# Mutating a nanobody against an antirepressor domain protein

The starting design is a nanobody (VHH) that finds no well-defined position on its target, an antirepressor protein C-terminal domain-containing protein. All structures and binding outcomes here are computed, not measured.

Target sequence, possibly a single domain: MNRTLDQAAAVLNIGPRKLRARMRELGLLNHAGELISTERGRGRLFVDTRSRWNPAIKSYTHYGVVMATEAGIAWLAEQLSITVTKKDAAA

Starting nanobody: EVQLLESGGGLVQPGGSLRLSCAASGFYFDAYSMSWVRQAPGKGPEWVSGINAFGNTTYYAASVKGRFTISRDNSKNTLYLQMNSLRAEDTAVYYCARLSTYGWGPGLDPRGQGTLVTVSS

This is the structural model for those sequences.
């Protein structure tokens, strides 16, 4: 299951702002929070499409969101030395 | 150094077809969702179509659904837009875009120069 970074932070039991800060230190995000595409990130992190209704223009707007794959979540836990707590997402 | 180069635009009569291409370099193309955005003279950018990084999920604005087909070839780092049944209101500069950063609006960072499509009798 692919997760947003906020969802990944919840699974990793770490604050979303702290997760992004650690990812910036690792060279996975730039200072603006955009994905830095790297060989280590292939199959682990990617940018997916999202849409949001914009009532001002009566149309959907579309943007990219950094996502982590299931393998990416496990990999991030290893890179950050975090023990993943079981079943936090199952409720 | 993200580079996106659109091509394939031109003058076409209503009901005609064009195929746009976008050559991408400077990043791992297969890690990103991509989109086409167009801008008609004197108007703001309008999102047209999107495709996920894997190429297996596509999205279309209502105004183009059924007429336009987005596709990608990750082995050639190329994005495509097949445009059929073209109408005068499709006249615009078409931009290839790697989707913007999390939390930002659409098309904030198109990286191509654009390719002009003119649909006129």
């Amino acid at each position: 299951m692919n997760r947003t970074l906020d969802q990944a932070a919840a699974v990793l039991n770490i604050g979303p702002r702290k997760l992004r800060a650690r990812m910036r230190e690792l060279g996975l995000l730039n200072h603006a929070g955009e994905l830095i595409s790297t060989e280590r990130g292939r199959g682990r992190l990617f940018v997916d499409t999202r849409s949001r209704w914009n009532p001002a223009i009566k149309s959907y707007t579309h943007y990219g969101v950094v996502m982590a794959t299931e393998a990416g979540i496990a990999w991030l836990a290893e890179q950050l030395s975090i023990t993943v707590t079981k079943k936090d997402a199952a409720a | 150094e993200v580079q996106l180069l659109e091509s394939g635009g031109g003058l076409v009569q209503p009901g005609g077809s064009l195929r746009l291409s976008c050559a991408a370099s400077g990043f791992y193309f297969d890690a990103y969702s991509m989109s086409w955005v167009r801008q008609a003279p004197g108007k703001g950018p309008e999102w047209v179509s999107g495709i996920n990084a894997f190429g297996n999920t596509t999205y279309y604005a209502a105004s183009v659904k059924g007429r336009f087909t987005i596709s990608r070839d990750n082995s050639k780092n190329t994005l495509y837009l097949q445009m059929n049944s073209l109408r005068a209101e499709d006249t615009a500069v078409y931009y290839c875009a790697r989707l913007s950063t999390y939390g930002w609006g659409p098309g904030l960072d198109p990286r191509g120069q654009g390719t002009l499509v003119t649909v006129s009798s």

Residues are numbered sequentially along each chain, not by an antibody scheme. CDR1, CDR2 and CDR3 are the binder's variable loops. Each trial mutates the best design so far, called the reference, and is compared with it.

## Trial 1: P106→V

Valine replaces the binder's P106, a CDR3 proline with no reliably known contacts. Predicted engagement of the target stays about the same. The complex remains ill-defined, so contacts cannot explain the result, and the starting design stays the reference.

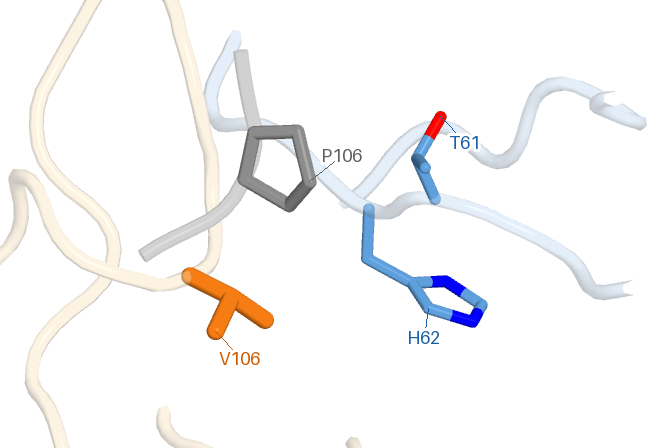
P106→V near target T61 and H62, with the old side chain gray, the new one orange and target residues blue. In every panel, a dashed line is a polar contact in that particular model; the text follows the consensus of the predictions, so the two can differ.

## Trial 2: F27→R

In CDR1, the binder's aromatic F27, also without assignable contacts, becomes a positively charged arginine. The computed strength of binding shrinks. There is still no dependable placement to interpret, though the loop may need a hydrophobic residue here. F27 stays.

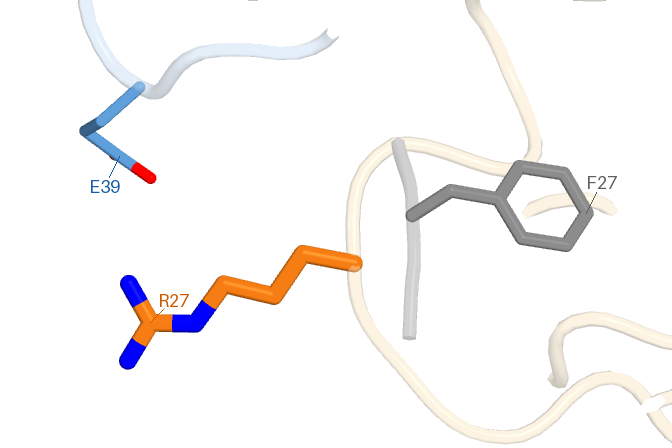
F27→R near target E39, with the old binder laid onto the new pose.

## Trial 3: Y102→S

This mutation trims the binder's Y102, a CDR3 tyrosine whose partners are unknown, to a small serine. The variant is predicted to be a stronger binder than the reference.

The nanobody now settles into a defined position, with S102 just grazing target E34. So light a contact hardly explains the gain, and removing an obstructive ring may matter more. Y102→S is carried forward.

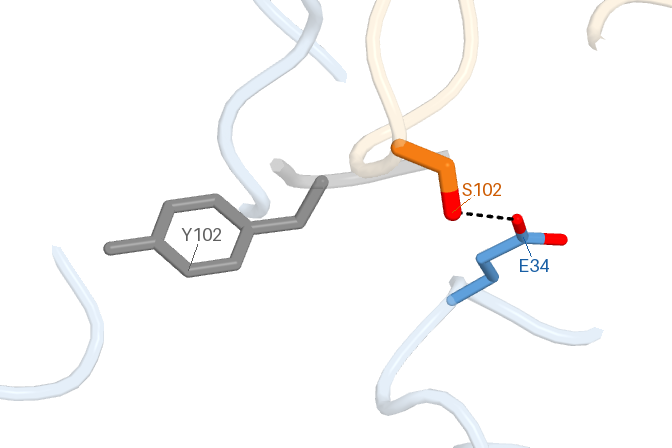
Y102→S near target E34, with the old binder superimposed on the new pose.

## Trial 4: F54→N

The binder's F54, in CDR2, rests against target F46 and is changed to polar asparagine. Modelled engagement wanes, and the binder's placement becomes uncertain again. The aromatic contact may help steady this particular reference, or asparagine may suit the loop poorly. F54 is retained.

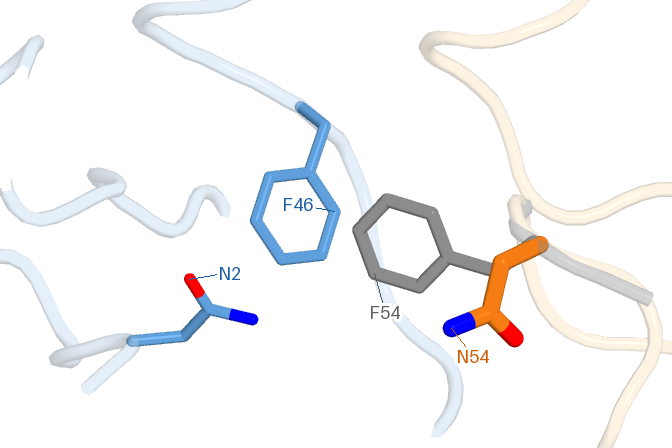
F54→N beside target N2 and F46.

## Trial 5: D30→Y

In CDR1, the binder's D30 forms a salt bridge with target R42. With tyrosine in its place, predicted binding strength falls. No reliable arrangement emerges, plausibly because a bulky, neutral ring cannot replace the charge pairing. The reference keeps D30.

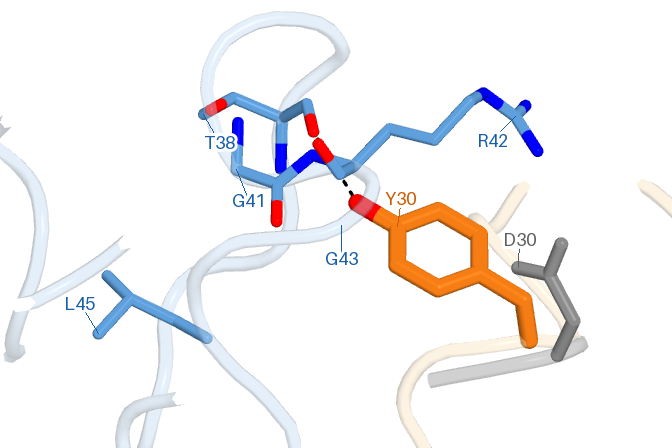
D30→Y among target T38, G41, R42, G43 and L45.

## Trial 6: S33→A

The binder's S33, in CDR1, pairs backbone to backbone with target V47. Its hydroxyl, which alanine lacks, hydrogen-bonds to the target's T49 side chain and the backbone of V47 and T49. The alanine variant is predicted to bind far more strongly than the reference.

A33 keeps the backbone pairing and nestles against target D48 and T49. A buried hydroxyl must repay the cost of leaving water, so a methyl group may fit this strand better despite making fewer hydrogen bonds. S33→A joins the reference.

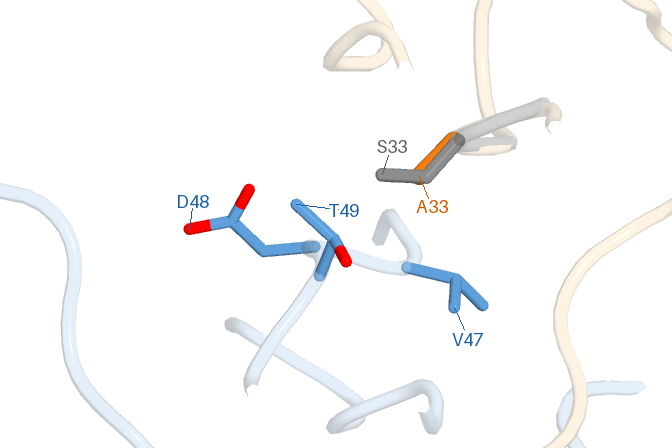
S33→A against target V47, D48 and T49.

## Trial 7: Y28→R

Arginine replaces the binder's Y28, a CDR1 residue that lies across target S37, T38, E39 and R42. The tyrosine also hydrogen-bonds to E39 and, through its backbone, to S37. Computed engagement drops sharply.

The complex loses its definition. Although arginine could in principle pair with E39, it probably covers this surface less well than a ring and may repel R42. Y28 stays.

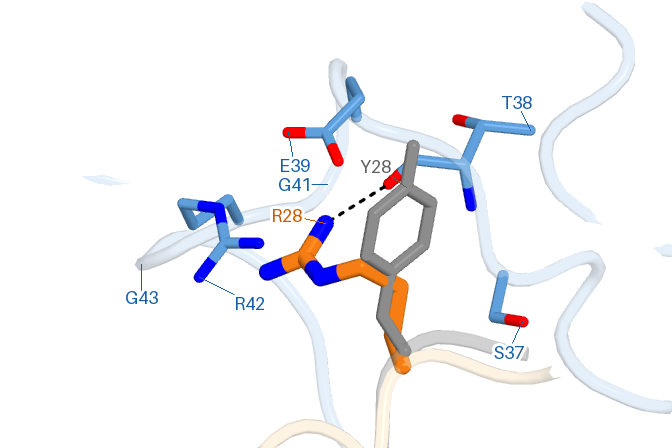
Y28→R with target S37, T38, E39, G41, R42 and G43.

## Trial 8: F54→T

The binder's F54, still leaning on target F46, now becomes threonine. Predicted binding strength holds roughly level.

T54 makes no lasting contact with the target, and binder L99 loses touch with target G64. The aromatic contact thus seems dispensable here. Asparagine was tried before S33→A, so the differing outcomes could reflect either the side chain or the background. The reference is unchanged.

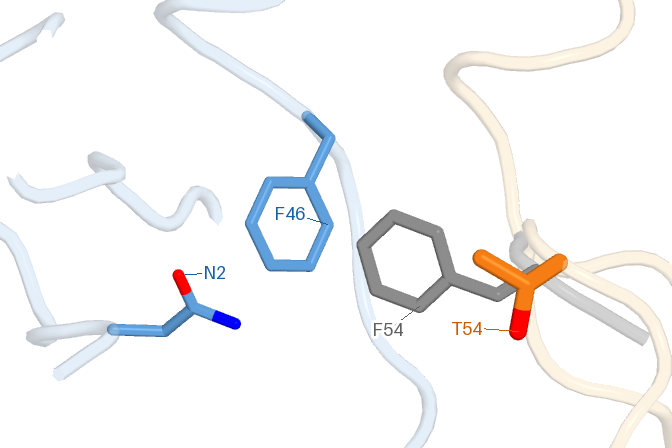
F54→T beside target N2 and F46.

## Trial 9: D30→E

This mutation lengthens the binder's D30, the salt-bridge partner of target R42, by a methylene group. The variant is about equal to the reference in modelled binding. E30 makes the same bridge, which, alongside the tyrosine result, suggests that charge matters more than exact reach. D30 remains.

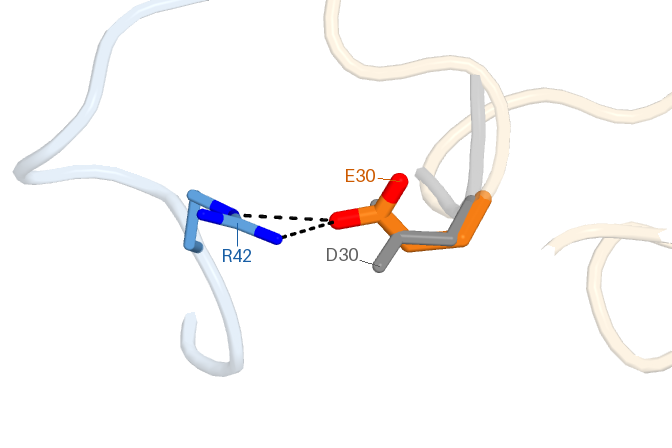
D30→E next to target R42.

## Trial 10: L99→W

In CDR3, the binder's L99 fits against target strand residues T49, Y63 and G64. With the larger tryptophan there, predicted engagement weakens greatly, and the nanobody has no clear placement. The likely cause is crowding, since a rigid double ring needs more room than leucine. L99 is kept.

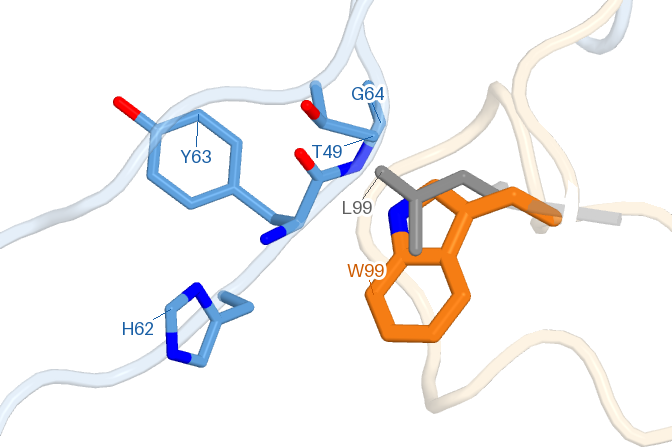
L99→W among target T49, H62, Y63 and G64.

## Trial 11: Y32→E

The binder's Y32, in CDR1, touches target S37 and V47 and hydrogen-bonds to the backbone of L35 and S37. When it becomes glutamate, computed binding strength falls steeply.

The model no longer settles on an arrangement. Charged glutamate has neither a ring to pack nor a hydroxyl to donate a hydrogen bond, and it is probably costly to bury here. Y32 stays.

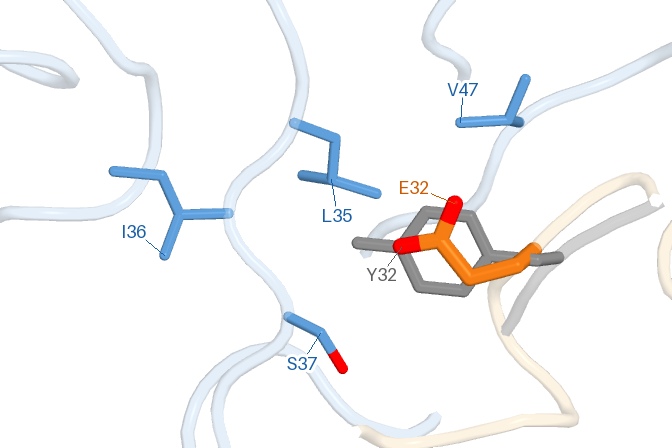
Y32→E near target L35, I36, S37 and V47.

## Trial 12: A31→Q

The binder's A31, also in CDR1, contacts target F46 and pairs with the backbone of V47. Glutamine gives it a longer side chain ending in an amide. This variant is predicted to be a far stronger binder than the reference.

Q31 preserves the pairing, lies against target L35 and R42, and hydrogen-bonds to S37 and the backbone of G41 and L45. An amide both donates and accepts hydrogen bonds, so it probably satisfies a polar niche beyond alanine's reach. Meanwhile, target E34 loses its contacts with binder T101 and gains a hydrogen bond from binder S102. A31→Q is carried forward.

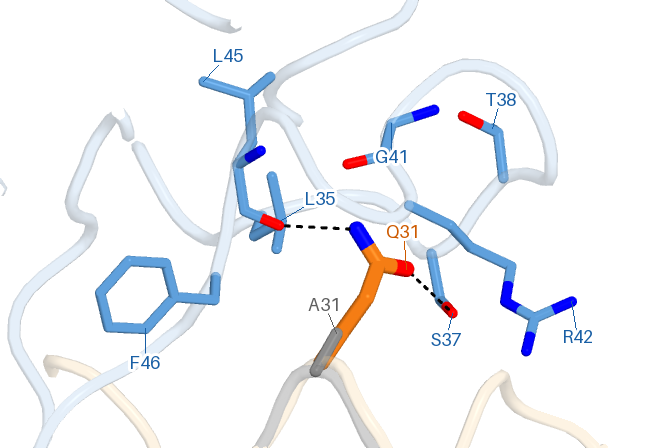
A31→Q amid target L35, S37, T38, G41, R42, L45 and F46.

## Trial 13: S100→R

Arginine replaces the binder's S100, a CDR3 residue whose backbone hydrogen-bonds to that of target G64. Modelled engagement persists essentially unchanged.

R100 keeps this bond and adds a salt bridge to target E34. The attraction may be offset by the cost of desolvating the charges and restraining a flexible side chain. The reference retains S100.

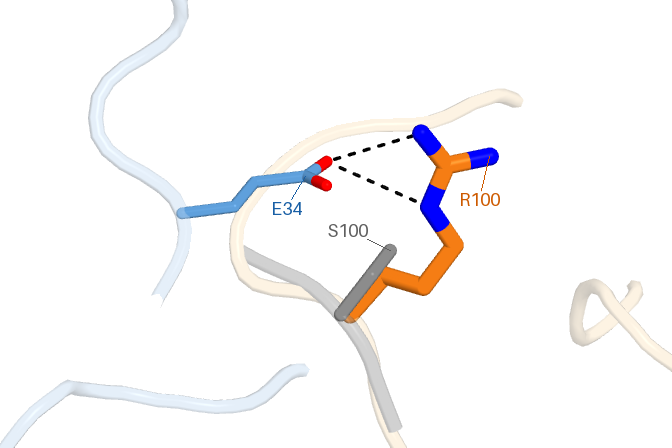
S100→R beside target E34.

## Trial 14: Q31→D

The binder's Q31, whose side chain reaches target L35, S37, G41, R42 and L45, becomes the shorter, negatively charged aspartate. Predicted binding strength shrinks greatly.

D31 keeps the backbone pairing with target V47 and forms a salt bridge with R42, but glutamine's side-chain hydrogen bonds and packing vanish. Elsewhere, binder Y32 bonds to the backbone of target S37, binder T101 meets target E34, and binder F54 leaves target F46. A charge pair apparently cannot replace the amide's reach and donor ability. Q31 stays.

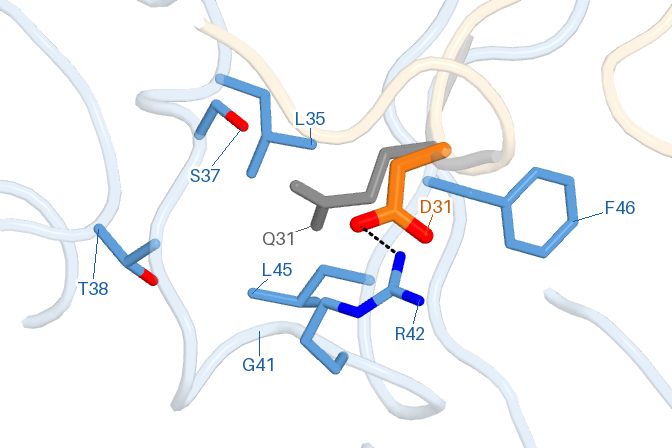
Q31→D amid target L35, S37, T38, G41, R42, L45 and F46.

## Trial 15: A33→I

The binder's A33, paired with the backbone of target V47 and touching D48 and T49, is enlarged to isoleucine. The variant is predicted to be a far weaker binder than the reference.

I33 retains those contacts and adds packing against V47, so the contacts alone do not explain the loss. A branched side chain may strain the close approach of the backbones. A33 is kept.

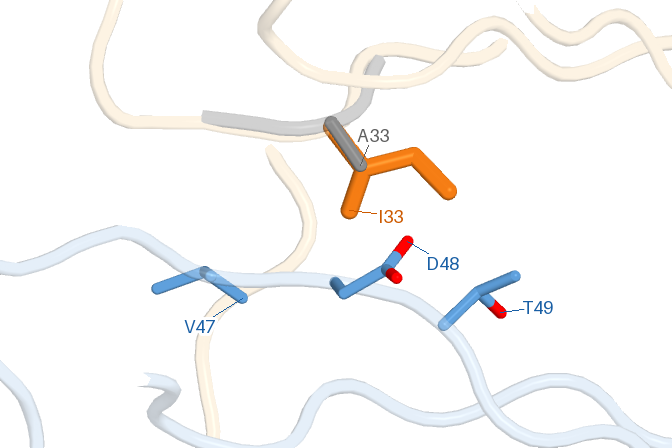
A33→I against target V47, D48 and T49.

## Trial 16: F27→N

The binder's F27, which only brushes target S37, becomes asparagine. Computed engagement declines sharply.

N27 has no persistent target contact, and its neighbours' contacts change. Binder Y28 and Q31 lose their hydrogen bonds to target S37, although binder Y32 gains one, and Q31 no longer rests on target R42. Together with the arginine result, this suggests that phenylalanine holds CDR1 in shape. F27 remains.

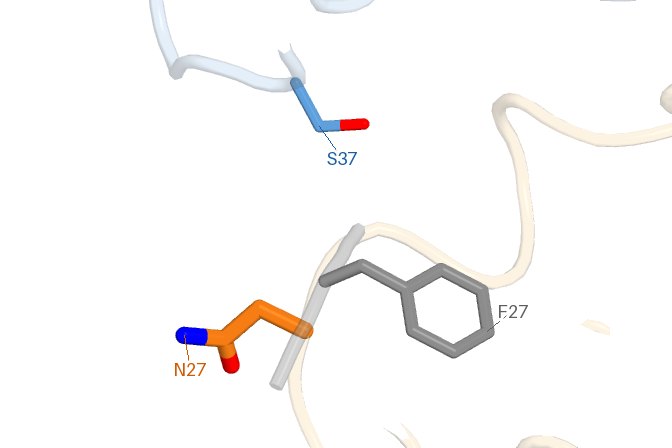
F27→N near target S37.

## The resulting design: Y102→S + S33→A + A31→Q

The best design overall has a confidently modelled interface and is predicted to bind far more strongly than the starting nanobody.

Final sequence: EVQLLESGGGLVQPGGSLRLSCAASGFYFDQYAMSWVRQAPGKGPEWVSGINAFGNTTYYAASVKGRFTISRDNSKNTLYLQMNSLRAEDTAVYYCARLSTSGWGPGLDPRGQGTLVTVSS

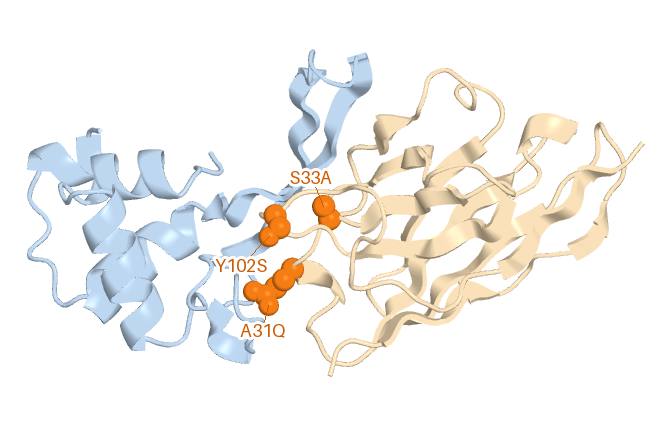
The whole final complex, with the target pale blue, the binder pale orange and the side chains from Y102→S + S33→A + A31→Q as orange spheres.

## What this target wants from a binder

The predictions favor a binder that pairs its backbone with the target's strands: binder Q31 and A33 with target V47, binder S100 with target G64, and binder W104 with target H62.

CDR1 carries much of the side-chain recognition. The favored residues are a supporting phenylalanine at 27, tyrosines at 28 and 32 to cover the target's loop, an acid at 30 facing target R42, a long neutral amide at 31, and a small nonpolar residue at 33. In CDR3, a medium-sized hydrophobic residue suits 99 and a small polar one suits 102. Binder W47 and Y59 touch target H62 and T49 respectively, but their importance is untested, while position 54 tolerates threonine in the background tried.

The predictions argue against extra bulk at 33, 99 or 102, a short acid at 31, loss of the charge at 30, and polar or charged replacements for the CDR1 aromatics. An added salt bridge or packing contact does not by itself improve predicted binding: the side chain's size and hydrogen-bonding pattern also need to fit the site.